Substitutions in a minibinder against an actinomycete recombinase

Target sequence: MKPLIYGYMRVASDAPDDELDDIEQQMRRFAEVEGFCYATTFYECQNGSQAAFNELAEELQRTESHHVVVPSMSHISAHPILLAHMVQRLELDAAAQVVELCDVR

Starting binder sequence: MVNFNAEEQEILAEFHKIVDEVIAADGGQSDDQEEANVEARFAEKPKEFYDKLMEAIERLMAAQ

The target was a resolvase/invertase-type recombinase catalytic domain-containing protein from Actinomycetes, possibly one domain of it. The site centered on its helical stretch from Pro80 to Leu92, where nonpolar Ile81, Leu82, Leu83, Ala84 and Val87 lay among His85, Gln88 and Glu91. Alongside were two largely polar target loops, Asn47 to Gln50 and Ser77 to His79.

The binder had 64 residues and three helices. At the start, its first helix lay against the target's His85, its second against His79, Ile81 and Leu82, and its third along the surface around Ala84. All structures and binding effects described here were computed, and none was measured.

The first variant, Q64H, came out about level with the starting design in the prediction. At the binder's C-terminus, histidine did what glutamine had done, resting on the target's Val87 and hydrogen bonding to its Glu91. The substitution was not kept.

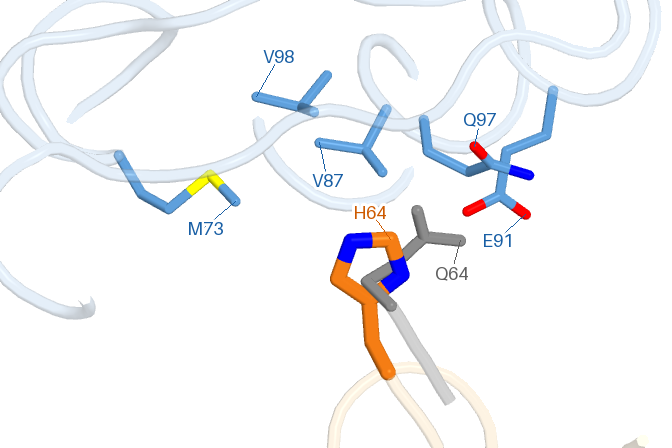
Q64H near the target's Val87 and Glu91, with the old side chain in gray, the new one in orange and target residues in blue. The close-ups each come from a single predicted structure, whose polar contacts are dashed; the discussion ignores those that don't recur across predictions.

D20R with E35V was computed to be unfavorable. The binder's Asp20, in the first helix, had hydrogen bonded to target His85, and its Glu35, in the second, had lain against target His79 and Leu82. The variant could not be placed reliably, and the cost could not be assigned to either substitution.

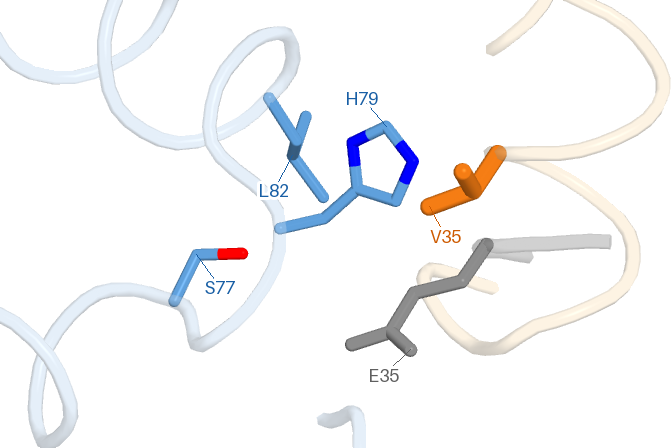
E35V beside the target's Ser77, His79 and Leu82.

Pairing D20A with Q29R also left the binder behind the starting design in the prediction, with no dependable binding geometry. Alanine could not make aspartate's hydrogen bond to target His85, while Gln29, in a binder loop, had held no steady contact. Losing Asp20 was common to both pairs, but it was never tested alone.

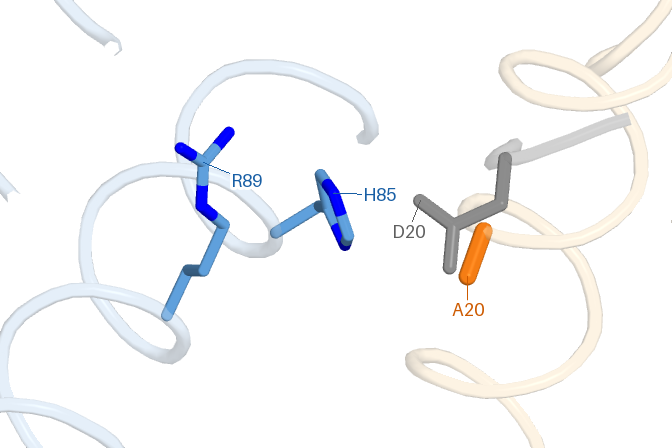
D20A with the target's His85 and Arg89.

M1S together with M61L was expected to give a stronger binder. The binder's first residue stayed essentially clear of the target either way. In the third helix, Leu61 retained methionine's contacts with target Leu83 and Ala84 but gave up Val87. The less flexible leucine may have suited this nonpolar patch, although the contacts did not explain the gain. Both substitutions were carried forward.

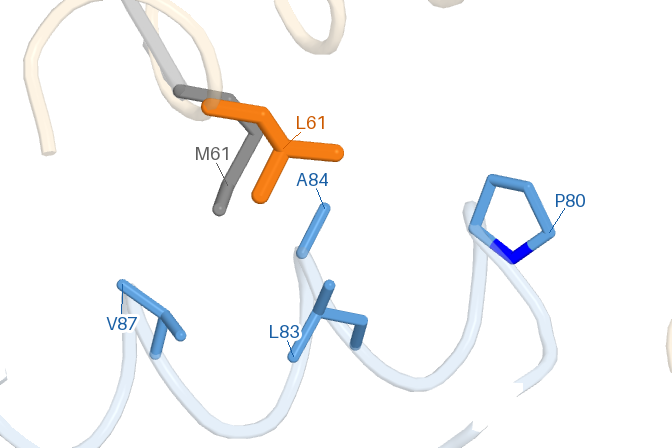
M61L among the target's Pro80, Leu83, Ala84 and Val87.

A variant carrying F15V and E39V was less likely to bind, by the model, than the best design so far. The binder's Phe15 had reached from the first helix across target Ile81, Ala84 and His85, and its Glu39, in the second, had hydrogen bonded to target His79. No convincing complex emerged. Valine may have been too small to replace the ring, though either substitution could have been responsible.

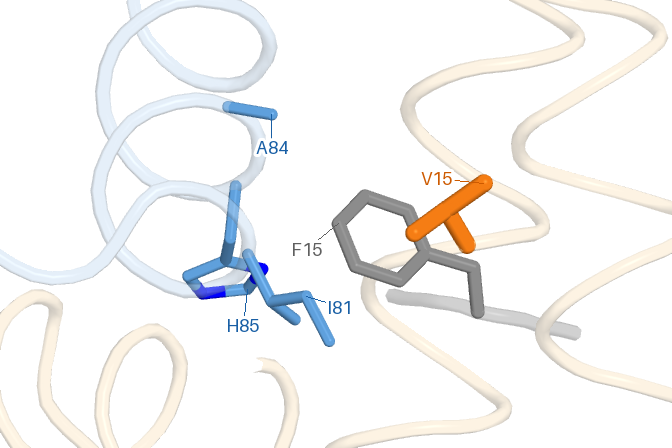
F15V, with the variant laid onto the earlier design's pose, near the target's Ile81, Ala84 and His85.

E39L alone came out far ahead in the prediction. Leucine gave up the hydrogen bond to target His79 and only grazed Ile81, so its own packing hardly accounted for the effect. However, the binder's Asp32 and Glu35 both gained hydrogen bonds to that histidine. Removing a carboxylate near the target's nonpolar Ile81 may have eased the cost of shedding water and let His79 find better partners. This became the best design so far.

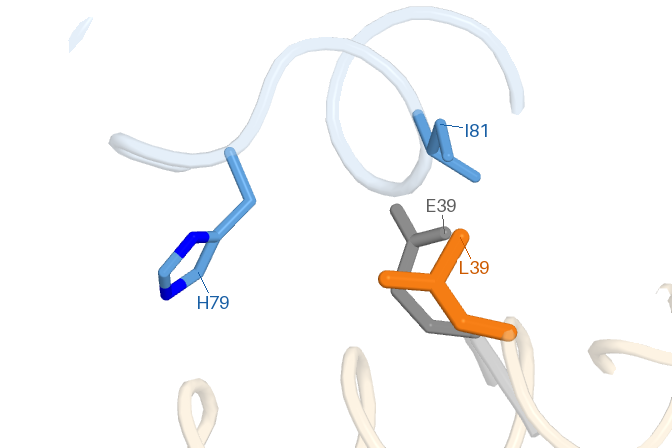
E39L beside the target's His79 and Ile81.

V19E was computed to be strongly unfavorable. In the binder's first helix, Val19 had rested on target His85, and with glutamate there the model found no arrangement it could trust. A likely reason was the expense of burying a charge where a small hydrophobic side chain had fitted.

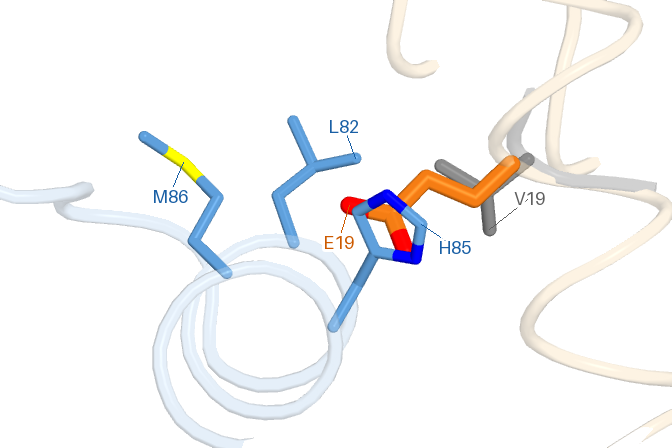
V19E, with the variant superimposed on the earlier design's pose, near the target's Leu82, His85 and Met86.

With E35N, the design was more likely to bind, by the model. Asparagine preserved the hydrogen bond and packing with target His79 and added contact with Leu82. Nearby, the binder's Asp31 and Glu34 gained hydrogen bonds to the target's Ser77 and Ser49, respectively. A shorter, neutral side chain that could still hydrogen bond perhaps seated the second helix better against the target loops. E35N was kept.

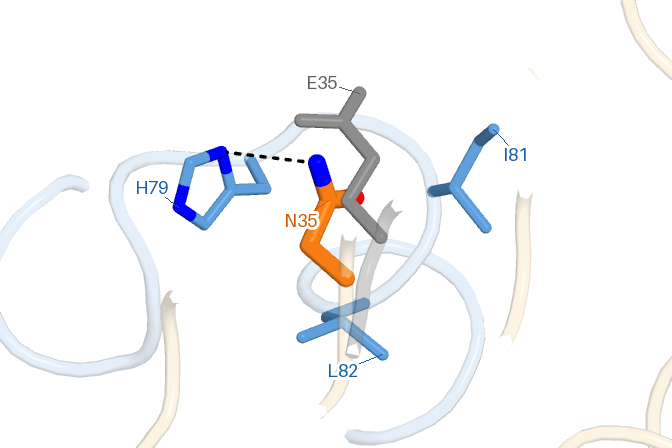
E35N with the target's His79, Ile81 and Leu82.

F15E fell far behind the best design so far in the prediction. The binder's aromatic ring had covered target Ile81 and His85, and the variant had no well-defined position on the target. Glutamate presumably both removed hydrophobic surface and brought charge up to the isoleucine. This single substitution supported the suspicion raised by F15V that the ring mattered.

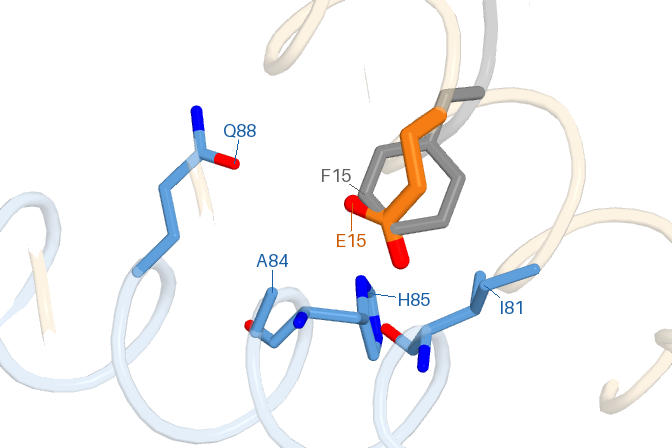
F15E near the target's Ile81, Ala84, His85 and Gln88.

Combining V19M and E34R was expected to make a much weaker binder. The binder's Val19 had touched target His85, and its Glu34 had hydrogen bonded to target Ser49; the new complex was too uncertain to read. Methionine might have crowded a space suited to valine, as glutamate might have earlier, but the charge reversal in the second helix could also have contributed.

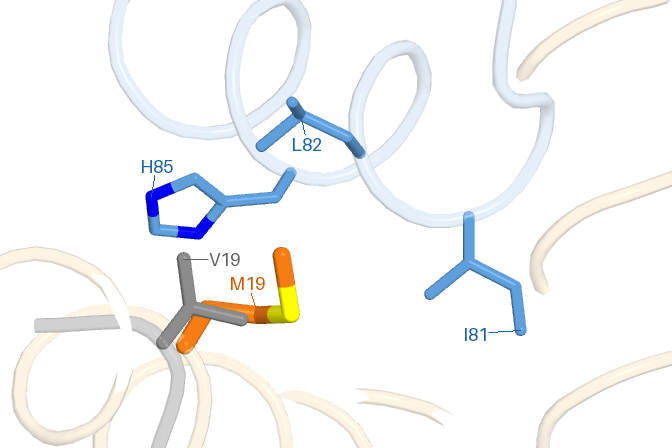
V19M beside the target's Ile81, Leu82 and His85.

N35H with F42V made no clear difference to predicted binding and was not kept. Like asparagine, the binder's His35 hydrogen bonded to target His79 and lay against Leu82. Farther along the second helix, Val42 lost the contact that phenylalanine had made with target Ile81. Either both substitutions were tolerated or their effects offset each other.

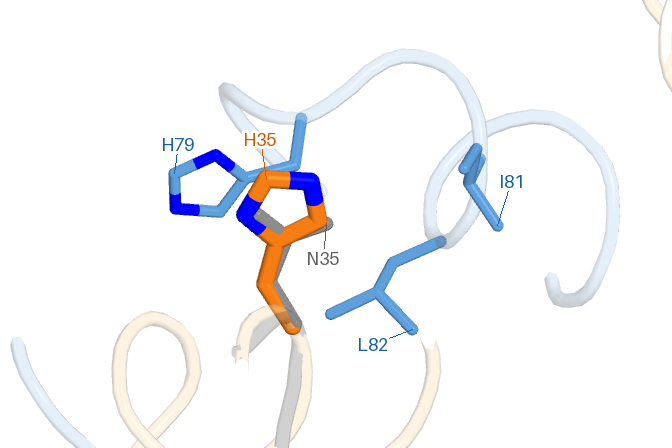
N35H near the target's His79, Ile81 and Leu82.

E34A and L60I together were computed to be favorable. The binder's Ala34 lost the hydrogen bond to target Ser49, while Ile60, in the third helix, met target Ala84 and Gln88 as leucine had. Elsewhere, binder Ile23 reached target Gln50 and binder Gln29 formed a backbone hydrogen bond with target Ser49, though losses included the salt bridge from binder Asp31 to target Arg10. The benefit may have come from this resettling, with neither substitution isolated as its cause. Both entered the best design so far.

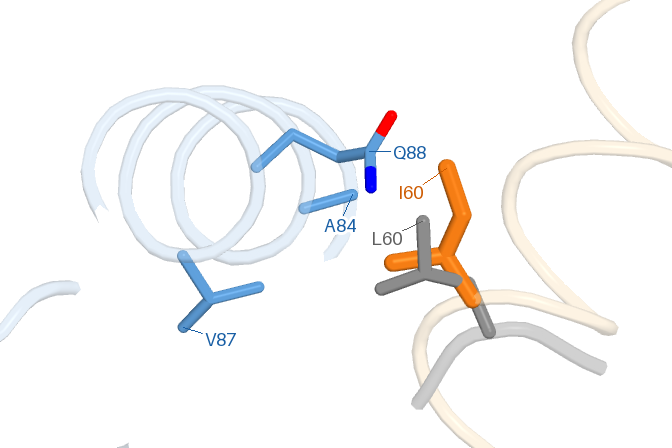
L60I with the target's Ala84, Val87 and Gln88.

The variant with F42D and L61V was far less likely to bind, by the model. The binder's Asp42 lost phenylalanine's contact with target Ile81, and its Val61 still touched target Pro80 and Leu83 but no longer Ala84. Backbone hydrogen bonds to the target's Gly48 and Ser49 also disappeared. Since the F42V variant had lost the same Ile81 contact without evident cost, the new charge or the shorter side chain at 61 seemed the likelier explanation.

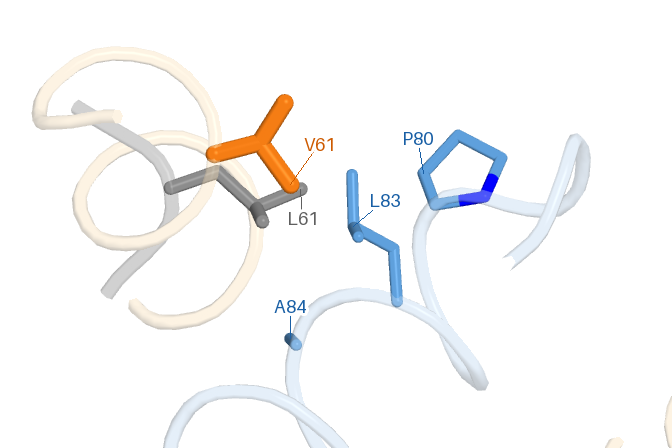
L61V among the target's Pro80, Leu83 and Ala84.

N35V came out behind in the prediction. Valine still sat against target His79 and Leu82, but its side chain could not hydrogen bond to the histidine. The binder also lost its backbone bonds to target Gly48 and Ser49 and its contact with Gln50, despite some new packing along the second helix. A polar group at 35 appeared to help hold this region in register.

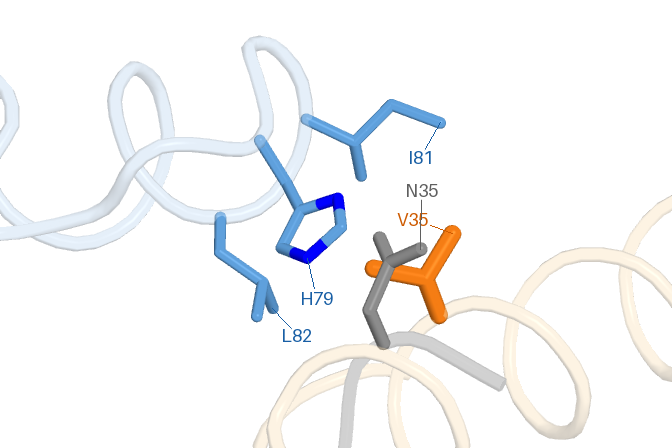
N35V beside the target's His79, Ile81 and Leu82.

Q29S was computed to be roughly neutral and was not carried forward. This binder loop residue bonded to target Ser49 backbone to backbone, and serine did so just as glutamine had, which probably explained why the side chain mattered little.

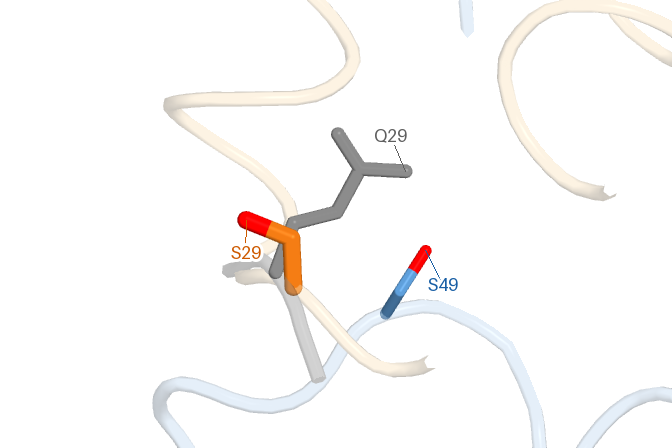
Q29S next to the target's Ser49.

Q64M was expected to bind about as well as the best design so far. By now the binder's terminal glutamine lay against target Met73 and Val87, and methionine extended that contact to Leu83. Extra packing may have been worth little at a chain end that could fray, and glutamine stayed.

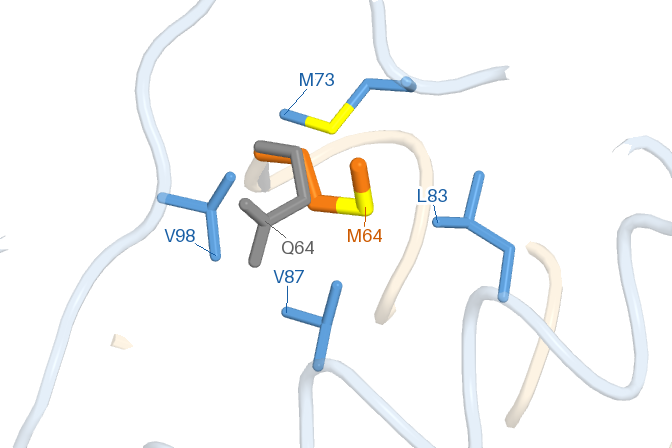
Q64M with the target's Met73, Leu83, Val87 and Val98.

I23H left the prediction essentially unchanged. In the binder's first helix, histidine kept isoleucine's contact with target Gln50 and added a hydrogen bond to Ser49. Such a bond competes with bonds to water, which may be why it brought no clear gain. Isoleucine was retained.

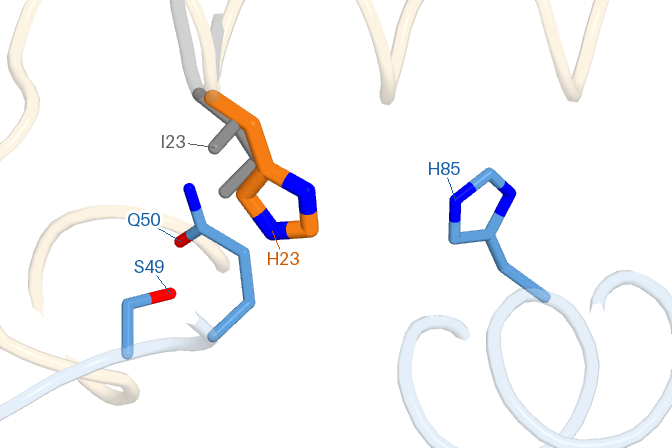
I23H near the target's Ser49, Gln50 and His85.

D20E combined with N35V was expected to be a weaker binder. The binder's Asp20 had by this stage only brushed target His85, and the longer glutamate restored a hydrogen bond to it. Valine again lacked the bond to target His79, and the same contacts with target Gly48, Ser49 and Gln50 were lost as with N35V alone. D20E evidently did not make up for that substitution.

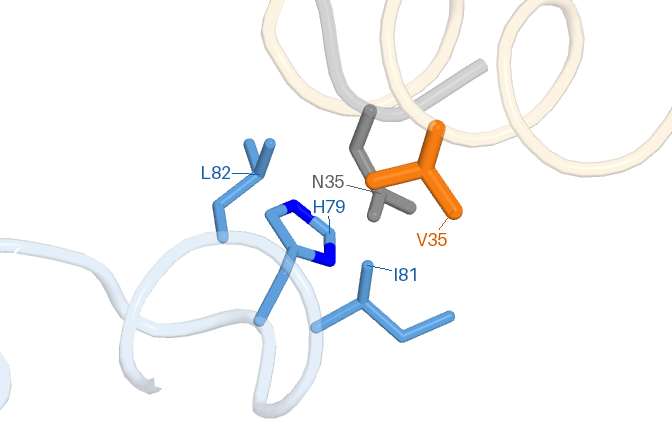
N35V, from the variant also carrying D20E, with the target's His79, Ile81 and Leu82.

S30T came out about even with the best design so far in the prediction and was not kept. Serine in this binder loop had skimmed target Asn47, Gly48 and Ser49, whereas threonine settled on Asn47. Binder Asp31 regained its salt bridge to target Arg10 while binder Gln29 lost its backbone bond to target Ser49, suggesting an even trade.

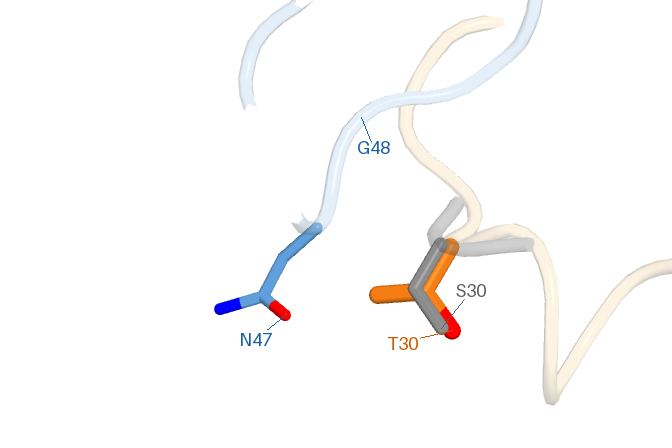
S30T beside the target's Asn47 and Gly48.

The best design overall carried M1S, E34A, E35N, E39L, L60I and M61L. It came out far ahead of the starting design in the prediction, and its interface was modelled with confidence.

Final binder sequence: SVNFNAEEQEILAEFHKIVDEVIAADGGQSDDQANANVLARFAEKPKEFYDKLMEAIERILAAQ

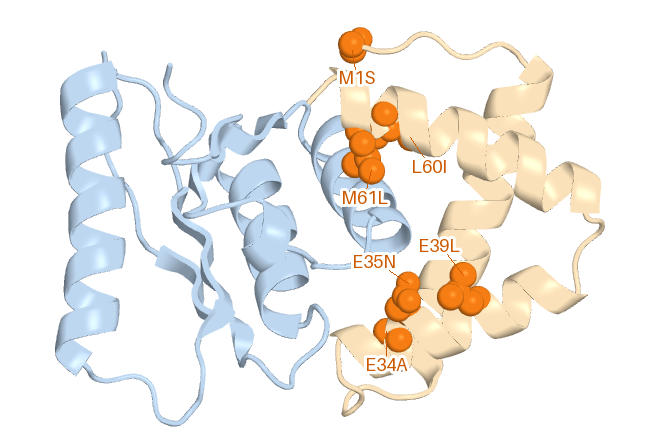
The whole final complex, with the target in pale blue, the binder in pale orange and side chains that differ from the start as orange spheres.

Taken together, the predictions favored a hydrophobic face against the target's helix. The binder's Phe15, Phe42, Met54 and Ile57 gathered around target Ile81, its Ile57, Ile60 and Leu61 covered target Ala84, and its Phe15, His16 and Val19 met target His85. The evidence pointed to a large nonpolar ring at 15, a compact nonpolar residue at 19 and, with the largest predicted gain, leucine in place of glutamate at 39. Ile60 and Leu61 were favored only as members of pairs.

Against the target's loops, the predictions favored well-placed polar groups. Binder Asp32 and Asn35 hydrogen bonded to target His79, binder Asp31 to target Ser77, and the binder backbone at 29 and 31 to target Ser49 and Gly48. Position 35 did best with a neutral side chain able to hydrogen bond, while the single substitutions at 23, 29, 30 and 64 changed little. What the model disfavored was glutamate at 15 or 19 and valine at 35, and, less certainly because they came in pairs, valine at 15 or 61, methionine at 19, arginine or alanine at 20, arginine at 29 or 34, and aspartate at 42.